# Reading a nanobody interface on acylphosphatase

The target is an acylphosphatase from Alphaproteobacteria: MTHTLHLVIHGRVQGVGYRAWCADEAVSRGLSGFVRNRREGTVEAVISGPSEAVAAMLEACRSGPAHAHVERIEEALAEAPPAGTGFRVAATV

The starting binder is a 122-residue nanobody (VHH): QVQLVESGGGLVQPGGSLRLSCAASGFTIRYASMGWYRQAPGKQRELVARFSSKGYIPYADSVKGRFTISGDNAKNTVYLQMNSLKPEDTAVYYCNAQVRIDSEGYTAKQYWGQGTQVTVSS

Computed backbone of the complex, before any changes:
């Protein structure tokens, strides 16, 4: 089953390598979407793919890279990206 | 240009075995994330198995212990060994690659093969 989540990741999550870590994990897991910093201090991500892989990715995001401290993640269902879409780090908004 | 060409599908009796191949060109599988997916009639496409150089090798619960994904970097080819096949394994099997496409390393694109049919029936 294809499953798509929109995530807003709160905590000490910027300036700690979170986006690079997230992109590398998502690519390794075969997920499409994006990750970006938001100017209010959060990391925003869309992850899309097989439901088991998305669930595993979400759990990985709760830890993040070694220097991150994730306090909470807001989750919402989202539309899947177009077919053939990969994963990217997007510009800060 | 990235291409993925699957082969090795066919008709097999329950309990039989098949080995699927996915020959890749236009990129090196060593640096990509590679996977096998399947789609049965009337069902959504599902992940069967995936691996990458990071060593992440998940299998769907329904195939665990029966299917094995592997790669041969010299031949730039990914395999799916399918043993103890059951009628519920009948599907089109697709090779998938997630390939980094820019020098910055933060952009990856997914590519799909055309699929190979596996039919398990007596």

The site covers a target helix from A20 to R29, the following G30 and L31, and a loop and strand running from G84 to V89. The nanobody's CDR1 and CDR2 meet the end of the helix, while CDR3 reaches across the helix and pairs with the strand. Numbering is sequential along each chain, with no antibody scheme applied.

All structures and outcomes here come from computation, not from measured affinities. Each trial makes one substitution in the running best and is compared with it.

## CDR3 at the helix and the adjoining loops

Trial 1: if R100H is introduced into the binder's CDR3, predicted binding weakens sharply. R100 forms a salt bridge with target D24, whereas the histidine variant has no reliable pose. Histidine is shorter and mostly neutral, so it probably cannot maintain that pairing.

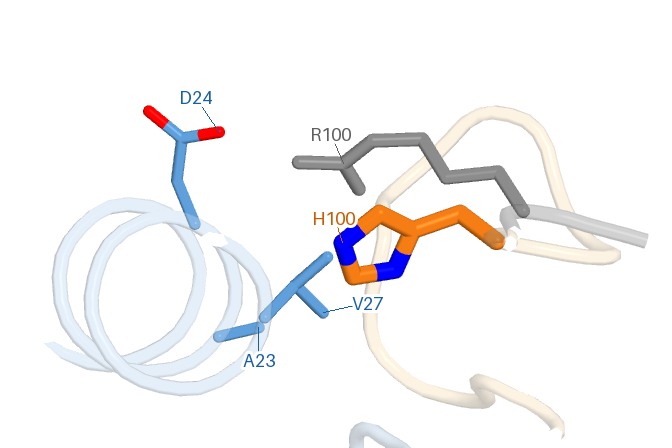
R100H overlaid on the earlier pose near target A23, D24 and V27, with the old side chain gray, the new one orange and target residues blue. Throughout, dashed lines are the polar contacts of just the one model drawn; only those that persist from model to model count as bonds in the text.

Trial 2: in the Q110Y variant, modelled recognition of the target is much poorer. Q110, in CDR3, hydrogen bonds to the backbone of target G30. With tyrosine, the complex cannot be placed with confidence. A rigid ring may be a poor substitute for a flexible amide reaching toward backbone.

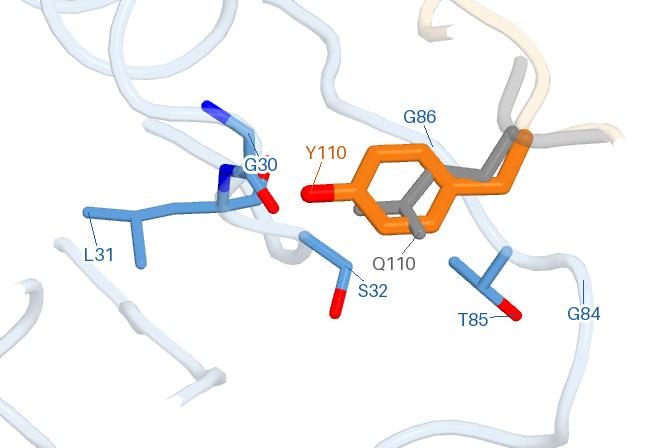
Q110Y overlaid on the earlier pose, among target G30 to S32 and G84 to G86.

Trial 3: with R100K, the binder is expected to bind about as before. Lysine keeps the salt bridge to target D24, while binder Q110 switches its hydrogen bond from the target's G30 backbone to that of T85. Set beside histidine, this suggests that a long, positive side chain is what counts. The starting design remains the running best.

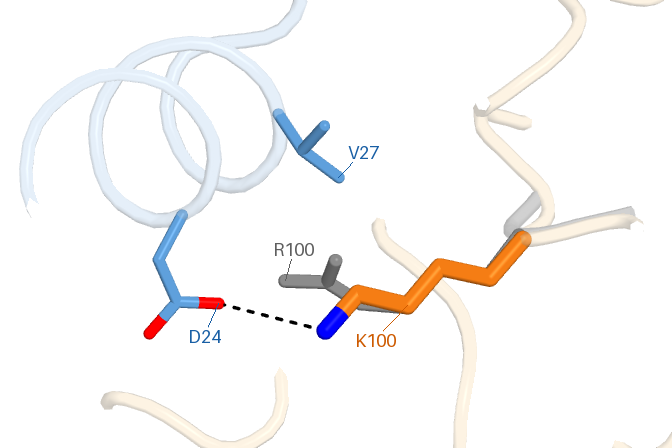
R100K beside target D24 and V27.

## CDR1 and CDR2 at the end of the helix

Trial 4, bottom line on R50Y: far poorer predicted binding. R50, in CDR2, lies against target R29 and G30, and the tyrosine variant finds no convincing pose. Arginine's flexible chain may follow the end of the helix better than a ring can, though the contacts do not establish this.

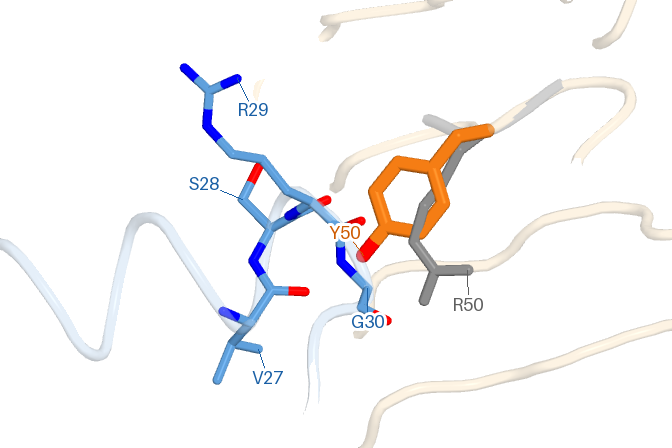
R50Y overlaid on the earlier pose, next to target V27 to G30.

Trial 5: if Y56D goes into CDR2, binding is predicted to weaken. Tyrosine rests on target R29 and hydrogen bonds to it. Aspartate makes a salt bridge there instead, and binder Q110 loses its bond to target G30. The charge pair looks attractive, but it may not repay the cost of stripping water from a carboxylate.

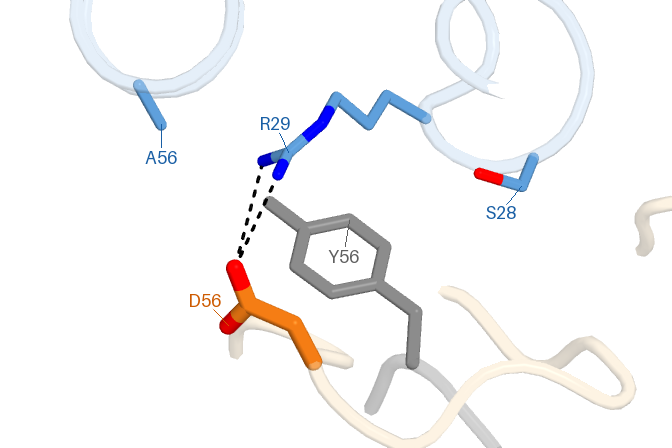
Y56D with target S28, R29 and A56.

Trial 6: in the S33N variant, computed recognition is far poorer. S33, in CDR1, hydrogen bonds to the backbone of target V27 and S28 and touches S28. Asparagine can also donate hydrogen bonds, yet it gives no dependable pose. The likely trouble is its extra length so close to the helix.

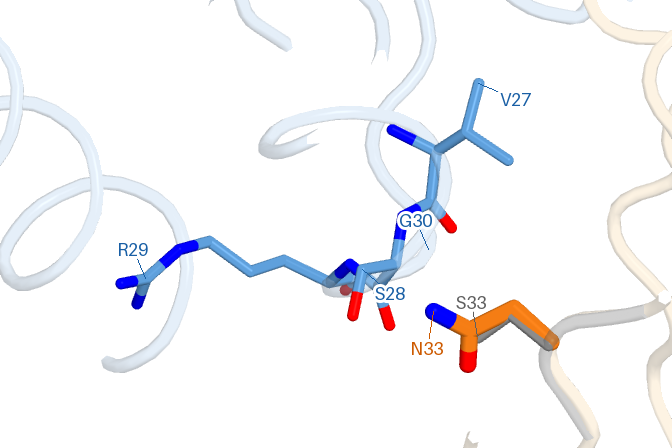
S33N overlaid on the earlier pose, facing target V27 to G30.

## CDR3 between the helix and the strand

Trial 7: with A108M, the binder is expected to bind much less avidly. A108 touches target V27 and makes a backbone-to-backbone hydrogen bond with target F87. Methionine seems a reasonable match for these nonpolar neighbors, but its pose is too uncertain to show what goes wrong.

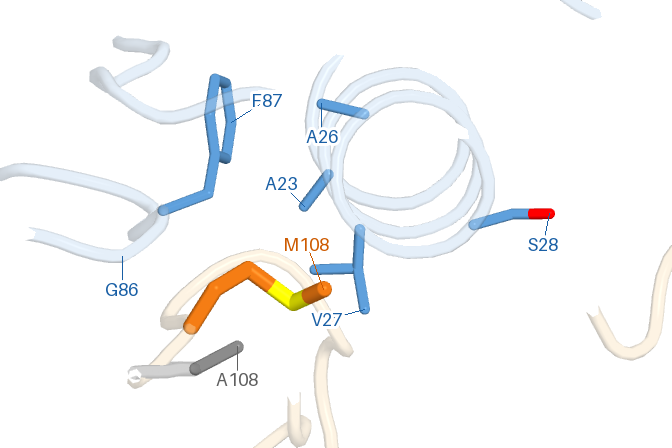
A108M overlaid on the earlier pose, near target A23, A26, V27, S28, G86 and F87.

Trial 8, bottom line on A108W: improved predicted binding. Tryptophan keeps both of alanine's contacts and also packs against target F87. Elsewhere, binder S33 gives up its contacts with target S28 and leans on V27, binder K54 loses its salt bridge to target D24, and binder Q110 bonds to the target's T85 backbone.

Bulk alone therefore cannot explain the methionine result. My inference is that a flat, rigid ring covers this nonpolar patch in a way a flexible chain does not. A108W becomes the running best.

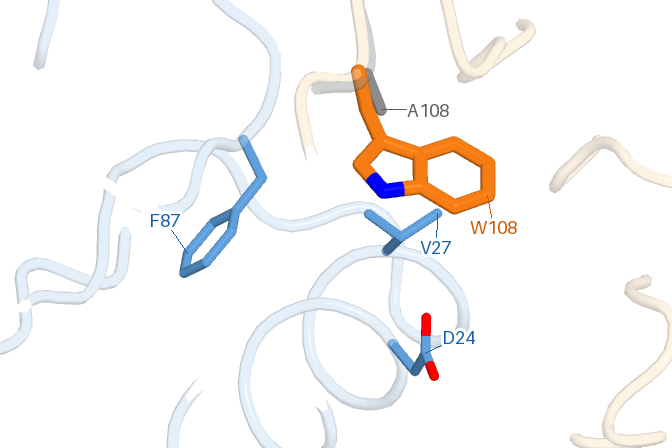
A108W with target D24, V27 and F87.

## CDR2 around target S28 and R29

Trial 9: if Y56D is introduced alongside W108, predicted binding weakens again. Here tyrosine simply packs on target R29, and aspartate holds no consistent contact at all. Binder Q110 also loses its bond to target T85. The salt bridge from trial 5 does not recur, so a nearby opposite charge is no guarantee of a pairing.

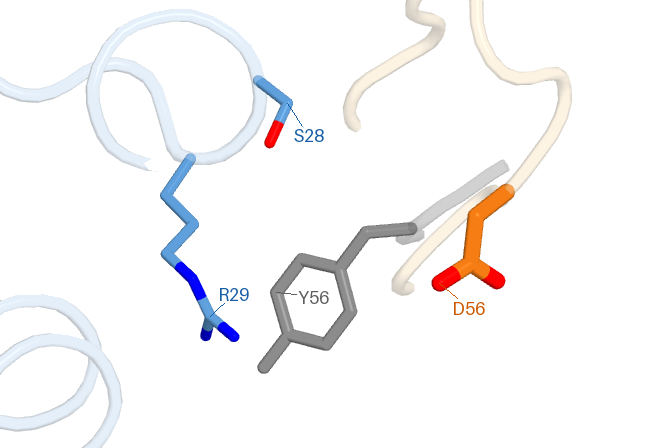
Y56D near target S28 and R29.

Trial 10: in the S52L variant, modelled recognition is poorer. S52, in CDR2, only grazes target S28, while leucine packs on both S28 and R29. The added contact does not explain the decline. Possibly a bulky hydrophobic group is awkward against this polar part of the helix.

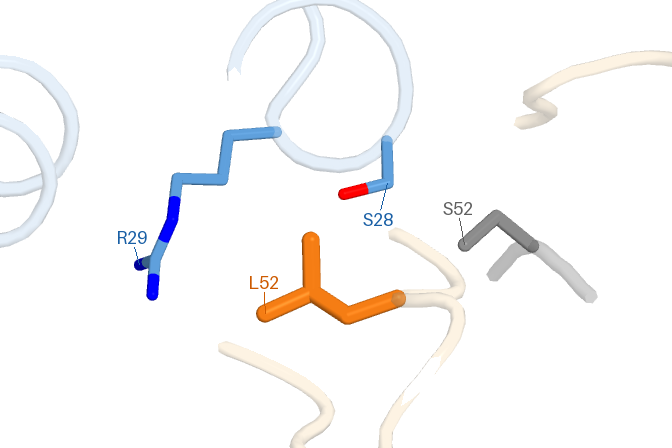
S52L by target S28 and R29, with the old binder overlaid on the new pose.

## CDR3 along the strand and over G30

Trial 11: with T107S, the binder is predicted to bind far less avidly. Threonine packs on target R88, whereas serine makes no lasting contact. Binder K54 regains its salt bridge to target D24 without rescuing the design.

That is a large effect for one methyl group, and the lost packing may not be the whole cause. Beta-branched residues favor extended backbone, so threonine may help hold binder residues 106 and 108 in position to pair with the target strand.

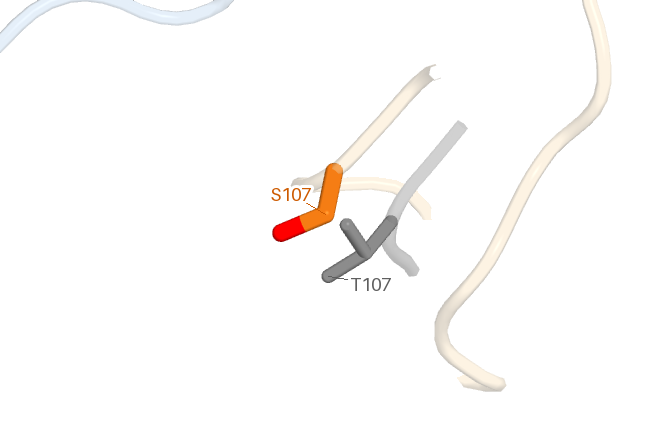
T107S with the old binder overlaid on the new pose, and no target residue close enough to draw.

Trial 12, bottom line on Q98F: better predicted binding. In the running best, this CDR3 glutamine hydrogen bonds to the backbone of target L31. Phenylalanine gives that up and packs on target V27, G30, L31 and G86. Glycines leave backbone exposed for a ring to lie against, which plausibly outweighs the lost bond. Q98F/A108W is now the running best.

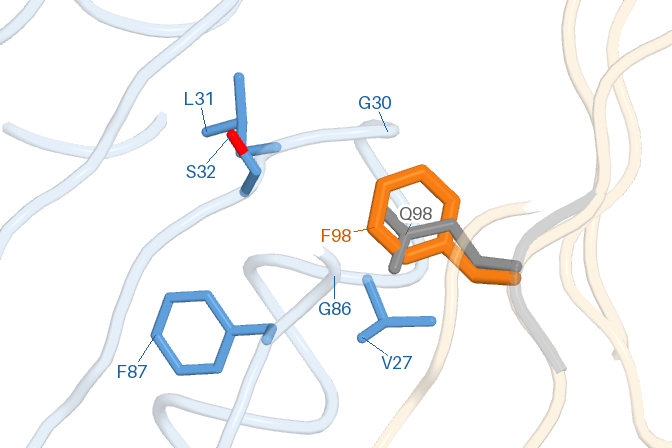
Q98F among target V27, G30, L31, S32, G86 and F87.

## Binder positions around target V27, R29 and V89

Trial 13: if S33G is introduced, binding is expected to weaken. Serine packs on target V27 and hydrogen bonds to its backbone, but glycine hardly reaches it. Binder R50 picks up bonds to the target's V27 and S28 backbone, while binder S52 and K54 lose contact with S28, and K54 loses its salt bridge to target E25. The serine hydroxyl seems to help seat the neighboring CDR2 as well.

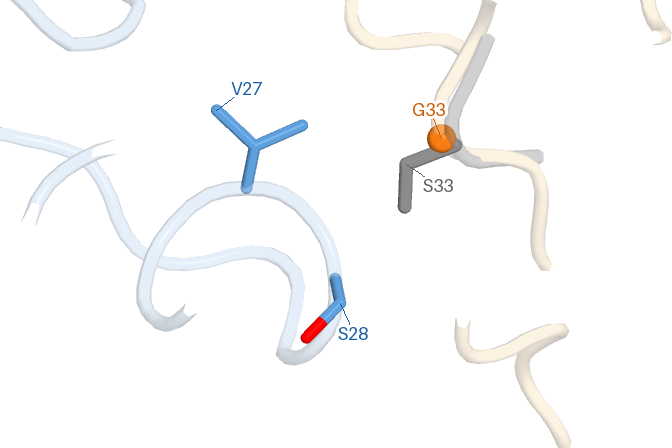
S33G beside target V27 and S28.

Trial 14: in the Y106F variant, predicted recognition is essentially intact. This CDR3 residue stops touching target A20 but keeps its packing and backbone hydrogen bond with target V89. The hydroxyl appears dispensable, and the running best stays as it is.

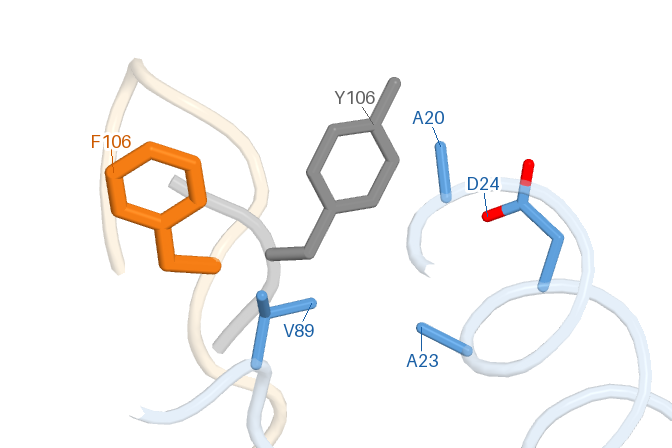
Y106F with target A20, A23, D24 and V89.

Trial 15: with F98L, the binder is expected to bind less avidly. Leucine still reaches target V27, G30 and G86 but misses L31. Being hydrophobic is apparently not enough here, and the broader ring probably covers the patch more completely.

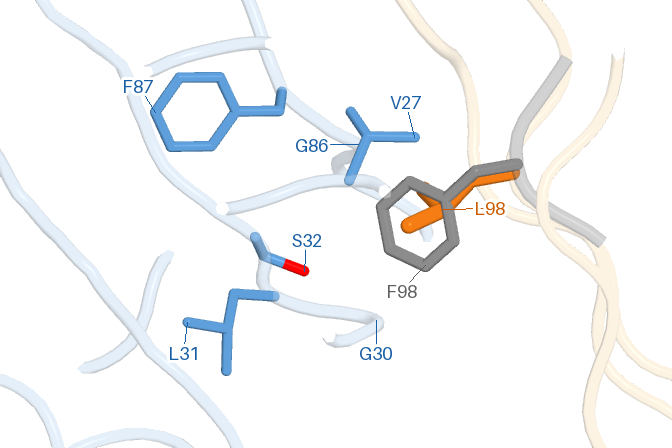
F98L among target V27, G30, L31, S32, G86 and F87.

Trial 16, bottom line on S33T: poorer predicted binding. Threonine keeps both contacts with target V27 and adds packing on S28. Binder R50 gains a bond to the target's R29 backbone, and binder Y56 gains contacts with target E25. These gains do not account for the result. Taken with asparagine and glycine, it suggests that the position needs a hydroxyl and has little room for more.

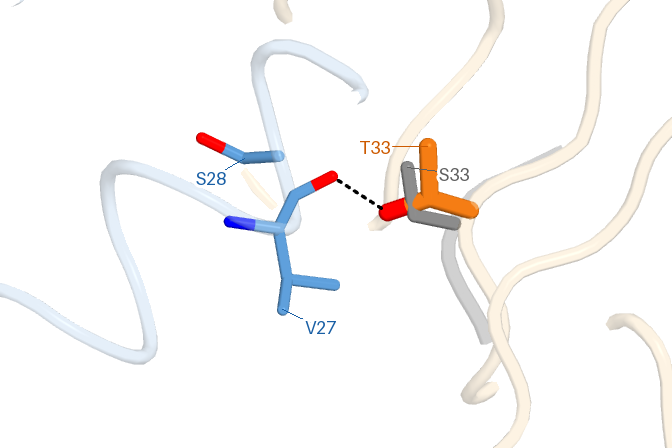
S33T beside target V27 and S28.

Trial 17: if Y56F is introduced, predicted binding stays about the same. Tyrosine hydrogen bonds to target R29 and packs on it, while phenylalanine has no persistent target contact. Losing R29 is thus unlikely to be the sole reason aspartate fares worse. The missing ring or the added negative charge may matter more. The running best keeps Y56.

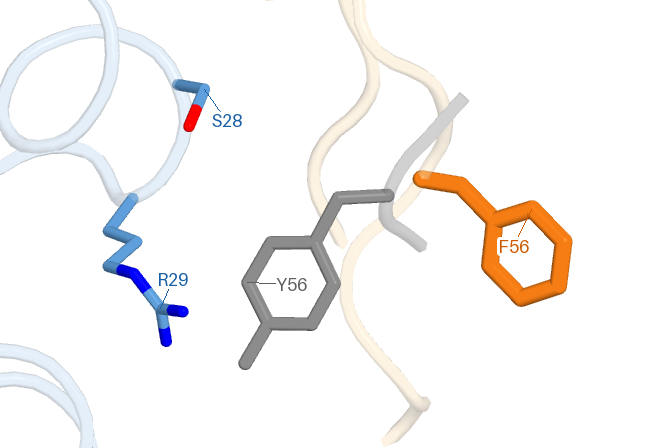
Y56F near target S28 and R29.

Trial 18: in the Y106K variant, modelled recognition is about unchanged. Like phenylalanine, lysine loses target A20 and keeps the packing and backbone bond with V89, so this position seems to work largely through its main chain. Binder T107 also stops packing on target R88 at no apparent cost, which fits a role for threonine beyond that contact. The running best keeps Y106.

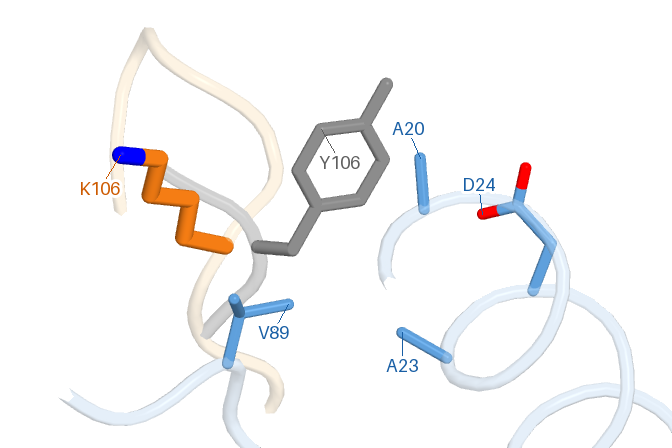
Y106K with target A20, A23, D24 and V89.

## The whole interface

The best design overall is Q98F/A108W: QVQLVESGGGLVQPGGSLRLSCAASGFTIRYASMGWYRQAPGKQRELVARFSSKGYIPYADSVKGRFTISGDNAKNTVYLQMNSLKPEDTAVYYCNAFVRIDSEGYTWKQYWGQGTQVTVSS

It is predicted to bind far better than the starting nanobody, and its interface is modelled with confidence. In this model, binder W108 retains its packing on target V27 and its backbone bond with F87, although the side-chain packing on F87 from trial 8 is not evident.

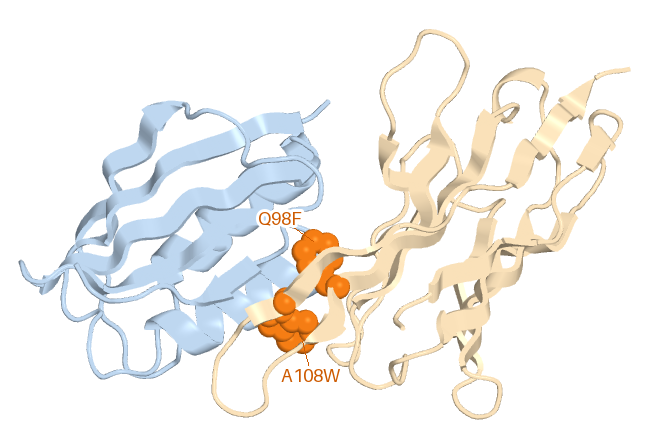
The final complex, with the target pale blue, the binder pale orange and the side chains changed from the start as orange spheres.

The predictions favor aromatic coverage of the patch around target V27, G30, L31 and G86. Phenylalanine at binder 98 outperforms glutamine and leucine, and tryptophan at 108 outperforms alanine, while methionine there does badly. They also favor backbone pairing of binder 106 and 108 with target V89 and F87, with threonine between them at 107. Position 106 accepts tyrosine, phenylalanine or lysine.

Along the helix, the models prefer serine at binder 33, bonded to the target's V27 backbone, and a small residue at 52. Position 56 takes tyrosine or phenylalanine. Arginine or lysine suits 100 in the starting design, although its salt bridge to target D24 is not among the final contacts. Keep R50 and Q110, bearing in mind that only tyrosine is tested at either.

The predictions argue against aspartate at binder 56, histidine at 100, serine at 107, leucine at 52, and either growing or removing the side chain at 33. On this target, an extra contact or salt bridge does not by itself mean better predicted binding.